Researcher: This site mixes exposed hydrophobic side chains with charged ones, so a binder has to shed water from one kind of surface without stranding the charges of the other. The target is the kinase binding protein cgi-121 from Sarcocystidae, possibly one domain of it, and the binder is a 63-residue minibinder.

Target: MESCSGCRSDFYPSAHMQDQERSEGTPAEEAPLVTYCLDPLRPDIHVTIGLCVGVTNGAEVFEESIRRSPGATEGVTSDVGISVRTSRDRTEQRKTGERGDHTSAVSGDSTGFSDRSPLPFSCWLCMNPASLVSVDQILLGVLRAVEHFEEGSMKTNDVKKEILYCASPSRNIAQALQHLGLQPDMRELVLVMVQMSEEQQRSTCSRIKGAWLGLAHMSELRDAKRISSFIHCTSDEEKLPGGLEAAVMGRIACKYI

Starting binder: MTIEERLLEVVEALVKKHPKVKKHPDKLYDVFRLLLVRNKANSVEQVDDVFAAFKYEIDRKLK

The predicted pose of the binder on its target:
Amino acid sequence: MESCSGCRSDFYPSAHMQDQERSEGTPAEEAPLVTYCLDPLRPDIHVTIGLCVGVTNGAEVFEESIRRSPGATEGVTSDVGISVRTSRDRTEQRKTGERGDHTSAVSGDSTGFSDRSPLPFSCWLCMNPASLVSVDQILLGVLRAVEHFEEGSMKTNDVKKEILYCASPSRNIAQALQHLGLQPDMRELVLVMVQMSEEQQRSTCSRIKGAWLGLAHMSELRDAKRISSFIHCTSDEEKLPGGLEAAVMGRIACKYI
Amino acid sequence: MTIEERLLEVVEALVKKHPKVKKHPDKLYDVFRLLLVRNKANSVEQVDDVFAAFKYEIDRKLK
């Protein structure tokens, strides 16, 4: 009774609530979202993920999902710091700074006054659950895209596209976007929200009309044949511990070798 | 041997065996460290499971 909406899903429905949640246990129907921190590498970055099925407004969601990241362009990155401002400096740092052997090793928070600028964007995007092997694929995609953004080495012109690309086992950008990205006629989607407040998360979820499931259901929507065909998975790889997931994750991790 | 030590051995062995692999094994190590934490890996065998996919992929591309 005295349960309160904690910062994460600290809302634990009692067994009594579970019996009635279908009809009246949805007082403010909150999507069963899960928030992940990119531990141990980037604990300052959080990613909130939800699974929505029976989507009835996919075309509208698709059109909104392909807009430029509003958080990144609407002042979320106001005054992110001088090193990000000049494209000339960024270009030269990308070529000479990497050769100049700057301390690319991040010392973390030991200096106290290190640049604590938050990641200068927040965004949301959708992924095709038929093409995903796990949450870890998503988290790795975000980690890599953030790394590319910060180093000035993105392969795409938009952080949302960069996340999709980095989460894909393909080096072909168009194939990655087609395989993993949302299509307007899809009825299932995975919502990925990066650095968004709880209020922003609720607003985004409310614009997607469908039924929200727990992420444990992602494996039920996976299309193993689609994924195996996309990566040309061999029978020897299927026999490895971790099977198809390991094959996908290996390709993502080794993508530029 | 710790899980971290095993992972470092695995990554270094990949780089040594396959000279065409990028020369930033610390980036590969960091990615796999994330995956091990996400999968609650508690043993060297779980490290080797993740490594098996790497080994297979690299061998496929290079040989």

Modeller: The complexes discussed here are models, and every binding outcome is a prediction drawn from them, not a measurement.

Researcher: The first round is L34R in the binder. What happens?

Modeller: L34, in helix 3, only grazes target D39, L41 and L143. Predicted binding is reduced, so the start remains the working design. The variant has no reliable pose, but a charge beside those target leucines may be costly.

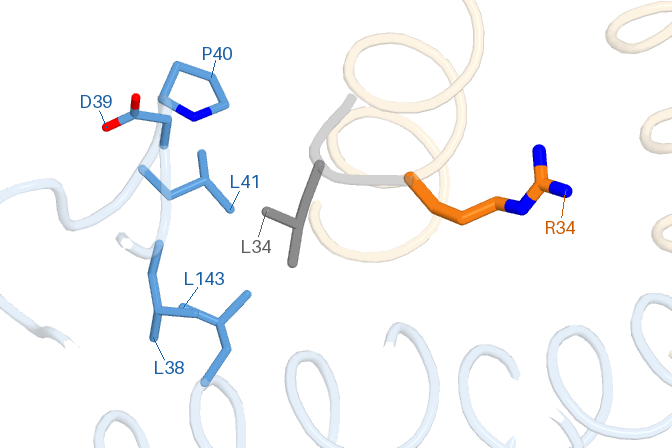
L34R overlaid on the earlier pose near target D39, L41 and L143, with the old side chain gray, the new one orange and target residues blue. Dashes in these pictures mark polar contacts in a single prediction; the discussion ignores those that don't recur across predictions.

Researcher: And R38G, in the same helix?

Modeller: R38 lies against target Y36, D136 and L139 and forms a salt bridge with D136. The variant is less likely to bind, by the model, and is dropped. Its placement is uncertain, though glycine offers no side chain to the target and may loosen the helix.

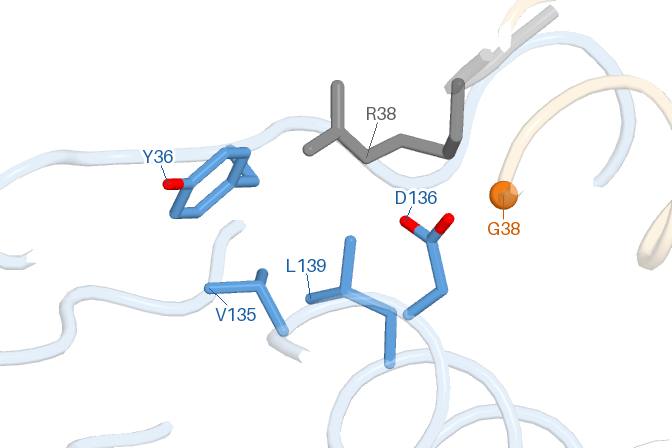
R38G overlaid on the earlier pose, beside target Y36, D136 and L139.

Researcher: What about Y56E, in helix 4?

Modeller: Y56 hydrogen-bonds to target T234 and rests on D236, E237 and L240. The mutation reduces predicted binding and is not kept. No dependable pose emerges; plausibly those acidic neighbours repel glutamate.

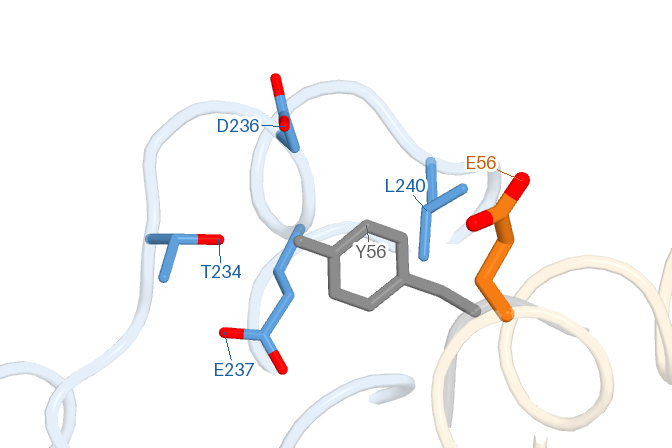
Y56E with target T234, D236, E237 and L240.

Researcher: How does K22V/V31E/L34N/E57W fare?

Modeller: K22, in helix 2, has no lasting contact. V31 in helix 3 meets target L140 and A253, and L34 makes its light contacts. E57 in helix 4 lies along target G250, R251 and C254, pairing with R251 but sitting near the acidic E237. Predicted binding is greatly reduced, and the set is discarded. With no clear pose, burying a charge at position 31 is one suspect, but blame cannot be assigned.

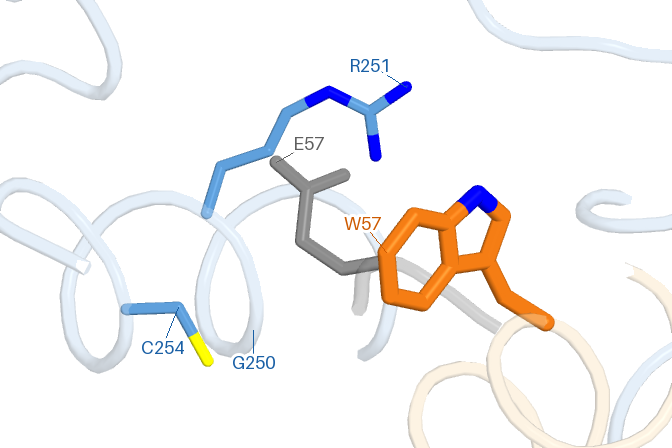
E57W overlaid on the earlier pose, near target G250, R251 and C254.

Researcher: And D30E/V37L/A52S/Y56Q?

Modeller: In helix 3, D30 touches target L41 and V37 touches P40. In helix 4, A52 has no steady partner, while Y56 reaches target residues from T234 to L240. By the model, this variant is far less likely to bind, so it goes no further. It cannot be placed reliably, and the contacts leave the cause open.

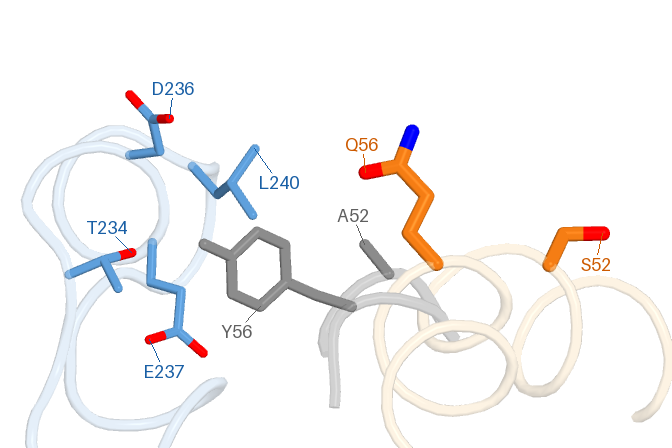
Y56Q and A52S with target T234, D236, E237 and L240.

Researcher: What does L34N do alone?

Modeller: It replaces the leucine that skims target D39, L41 and L143. Predicted binding is reduced, and leucine stays. The pose is unresolved, but since arginine and asparagine both lose, this position probably needs a nonpolar side chain.

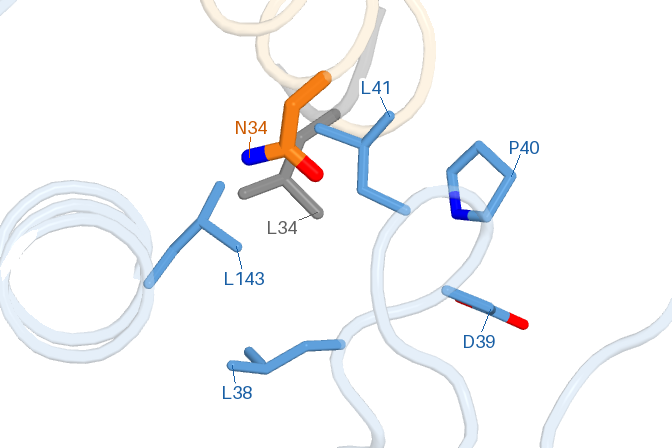
L34N near target D39, P40, L41 and L143.

Researcher: Next is F54W.

Modeller: F54, in helix 4, sits against target A253. Tryptophan makes the design less likely to bind, by the model, and is set aside. There is no trustworthy pose, though the larger ring may not fit against the target helix.

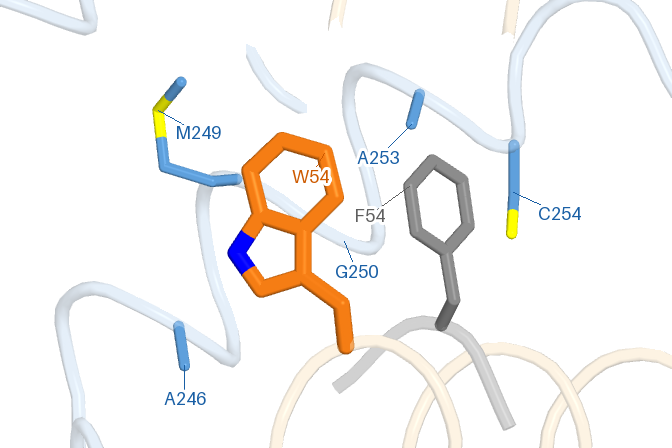
F54W with target A246, M249, G250 and A253.

Researcher: What comes of K22W/R38W/E57Y/K61D?

Modeller: K22 has no regular partner, R38 and E57 pair with target D136 and R251 respectively, and K61 in helix 4 brushes target C254 and K255. Predicted binding is reduced, leaving the working design as it is. The geometry is uncertain; losing the salt bridges could contribute.

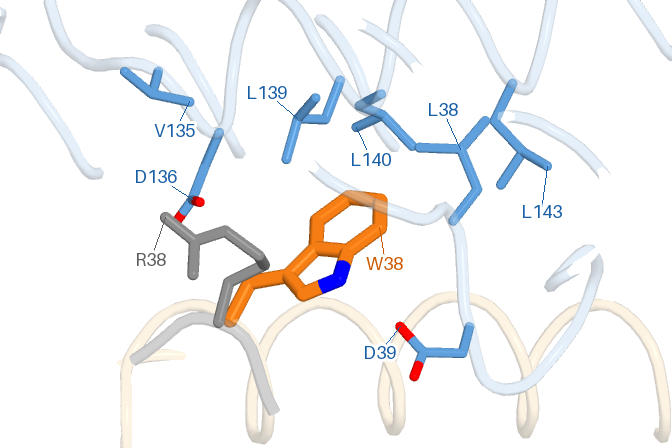
R38W among target D39, D136, L139 and L140.

Researcher: And V21I?

Modeller: V21, in helix 2, contacts target I257. Here too predicted binding is reduced, so valine remains. The variant has no settled pose, and the contacts do not explain why so small a change matters.

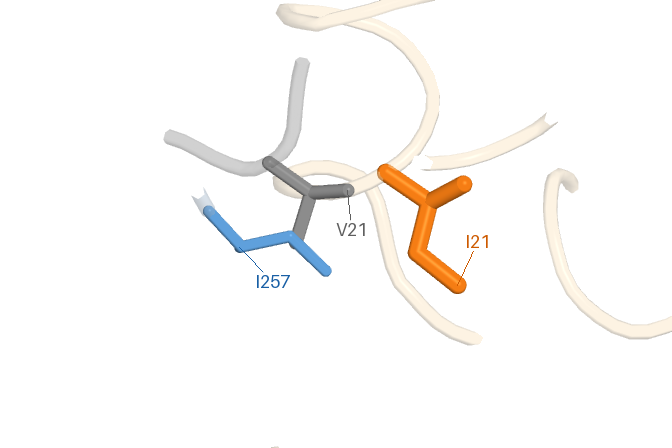
V21I beside target I257.

Researcher: What about V37A/A53P/F54I/E57Q?

Modeller: V37 touches target P40, A53 meets A246, and F54 meets A253. E57 pairs with target R251, close to E237. Predicted binding is greatly improved, and this becomes the working design.

The binder shifts. P53 settles against target loop residues P241 and G242, Q57 against A246 and A247, and binder L62 gains target C254. A37 only skims target D39 and P40, as I54 does A246 and G250. Y56 gives up target T234, D236 and E237, so those contacts appear dispensable in this pose. Removing a negative charge near E237 and trimming position 54 may let helix 4 sit better, but no single mutation can take the credit.

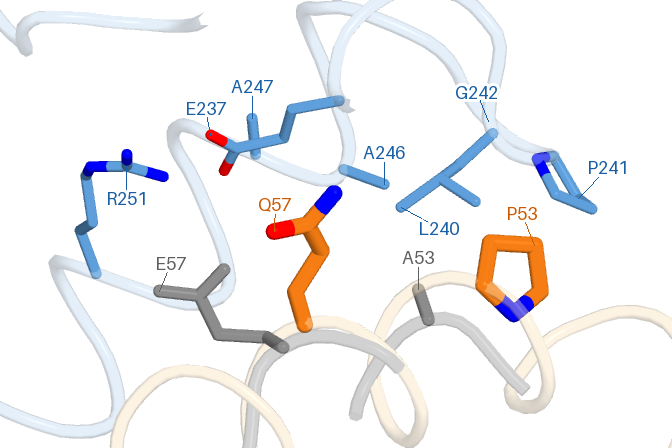
E57Q and A53P, with the old binder overlaid on the new pose, near target P241, G242, A246 and A247.

Researcher: From there, what does N39V do?

Modeller: N39, in the loop after helix 3, lightly touches target D136. The variant is less likely to bind, by the model, and is not adopted. V39 holds no steady contact, and the binder moves. P53 and I54 gain packing, but V21 loses target I257, L34 loses L139, and K27 loses a backbone hydrogen bond with R144. That trade may explain the decline.

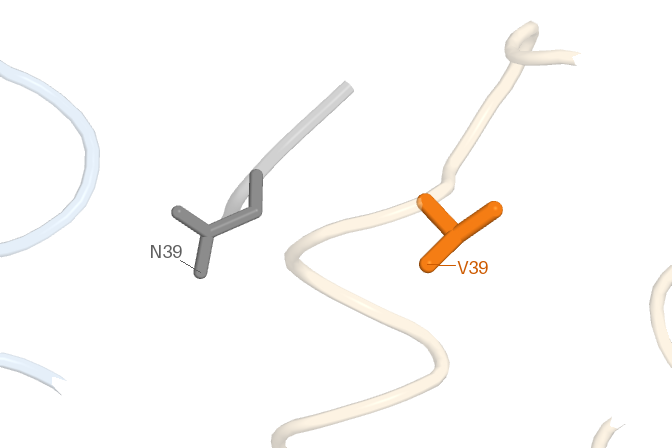
N39V, with the old binder overlaid on the new pose and no target residue near enough to draw.

Researcher: And R38K?

Modeller: R38 still lies on target Y36 and L139 and pairs with D136. Lysine reduces predicted binding, so arginine is retained. K38 stays against target D136 and L139, but forms its salt bridge with D39 and hydrogen-bonds to the backbone of C37. Binder L62 also loses target C254. Positive charge alone seems insufficient; the polar link to D136 may be what counts.

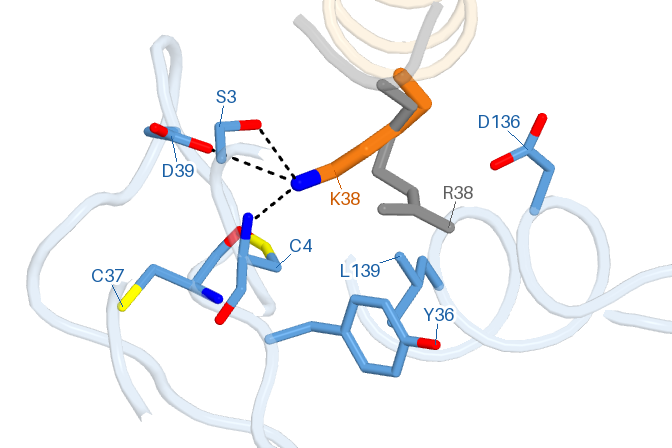
R38K with target Y36, C37, D39, D136 and L139.

Researcher: How about R38N/K40G/A41P/N42D?

Modeller: R38 has those same partners, while loop residues K40, A41 and N42 make no sustained contact. Predicted binding is essentially unchanged, and the working design stands. Both N38 and binder N39 hydrogen-bond to target D136, and I58 gains target A253. These bonds may substitute for the salt bridge, though the altered loop could also help.

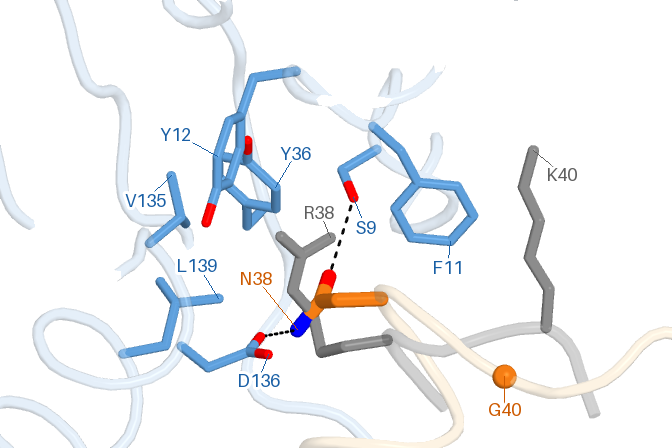
R38N and K40G near target Y36, V135, D136 and L139.

Researcher: What happens with D30M?

Modeller: D30, in helix 3, touches target L41 and sits near the like-charged E147. The design becomes far more likely to bind, by the model, and M30 is carried forward. In a shifted pose, methionine lies against target L140, L143 and R144. Binder H24 gains target I257 and L28 gains A253, although L35 leaves D136 and binder D26 approaches E147. Most likely, a flexible hydrophobic chain covers the target leucines while relieving repulsion at position 30.

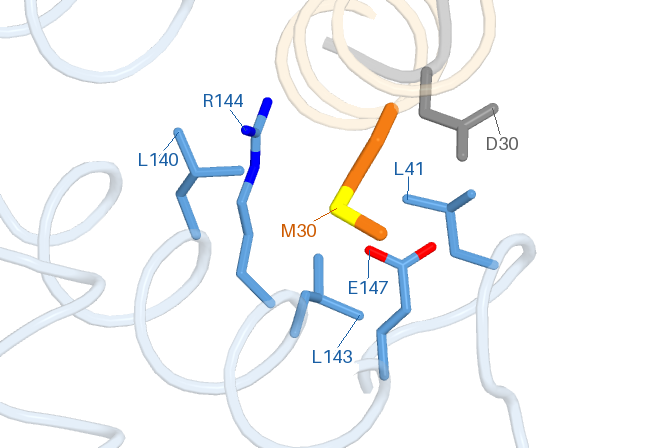
D30M with target L41, L140, L143, R144 and E147.

Researcher: And K27W/V50T/I58L/K61Q?

Modeller: K27, in helix 3, has a salt bridge with target E147, a backbone hydrogen bond with R144 and contact with Y256. In helix 4, V50 has no stable partner, I58 meets target A253 and C254, and K61 touches C254 near the positive R251. Predicted binding is sharply reduced, and none of these is kept.

W27 lies on target L143 and R144 and hydrogen-bonds to the backbone of A253. L58 meets target C254 and I257, Q61 grazes C254, and T50 stays unengaged. The binder shifts, gaining some contacts, but M30 loses target L140 and L28 loses A253. Tryptophan may displace methionine while sacrificing the salt bridge, though its effect is not isolated.

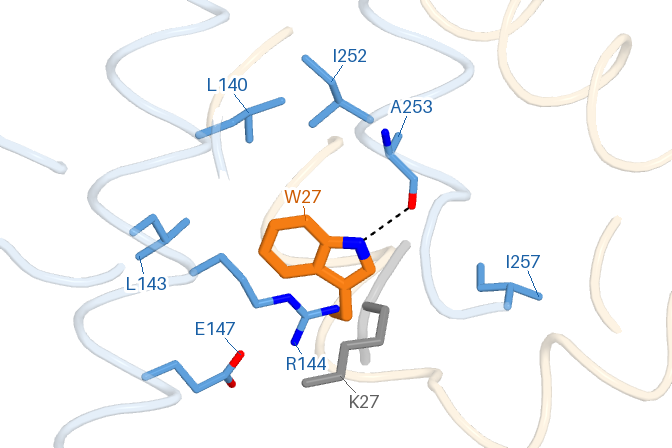
K27W among target L140, L143, R144, E147 and A253.

Researcher: Which design is best overall?

Modeller: The one carrying D30M/V37A/A53P/F54I/E57Q. Its predicted binding is greatly improved over the start, and its interface is modelled with confidence.

Final binder: MTIEERLLEVVEALVKKHPKVKKHPDKLYMVFRLLLARNKANSVEQVDDVFAPIKYQIDRKLK

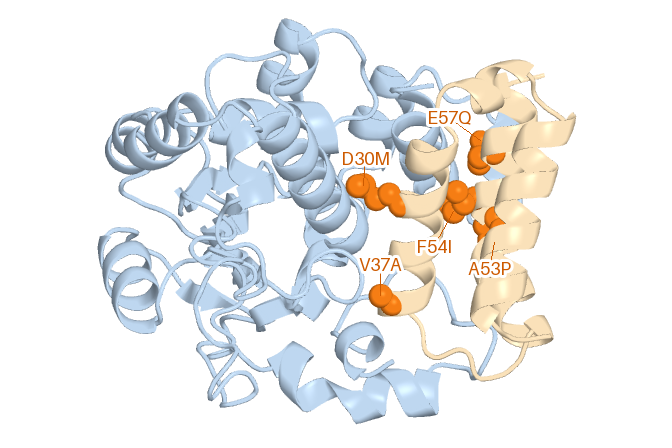
The whole final complex, with the target pale blue, the binder pale orange and side chains that differ from the start as orange spheres.

Researcher: So what does this target want from a binder?

Modeller: The predictions favor a hydrophobic face on helix 3, with M30, V31 and L34 covering target L139, L140 and L143. Polar partners flank it: K27 pairs with target E147, and position 38 bonds to D136, through arginine or, with a changed loop, asparagine. On helix 4, they favor P53, I54 and neutral Q57, supported only as a group with A37, while I58 and L62 cover target C254. Binder V21, H24 and L28 gather around target I257.

They disfavor aspartate at 30, polar residues at 34, glycine or lysine at 38, and valine at 39. In the starting design, they also count against glutamate at 56 and extra bulk at 21 or 54.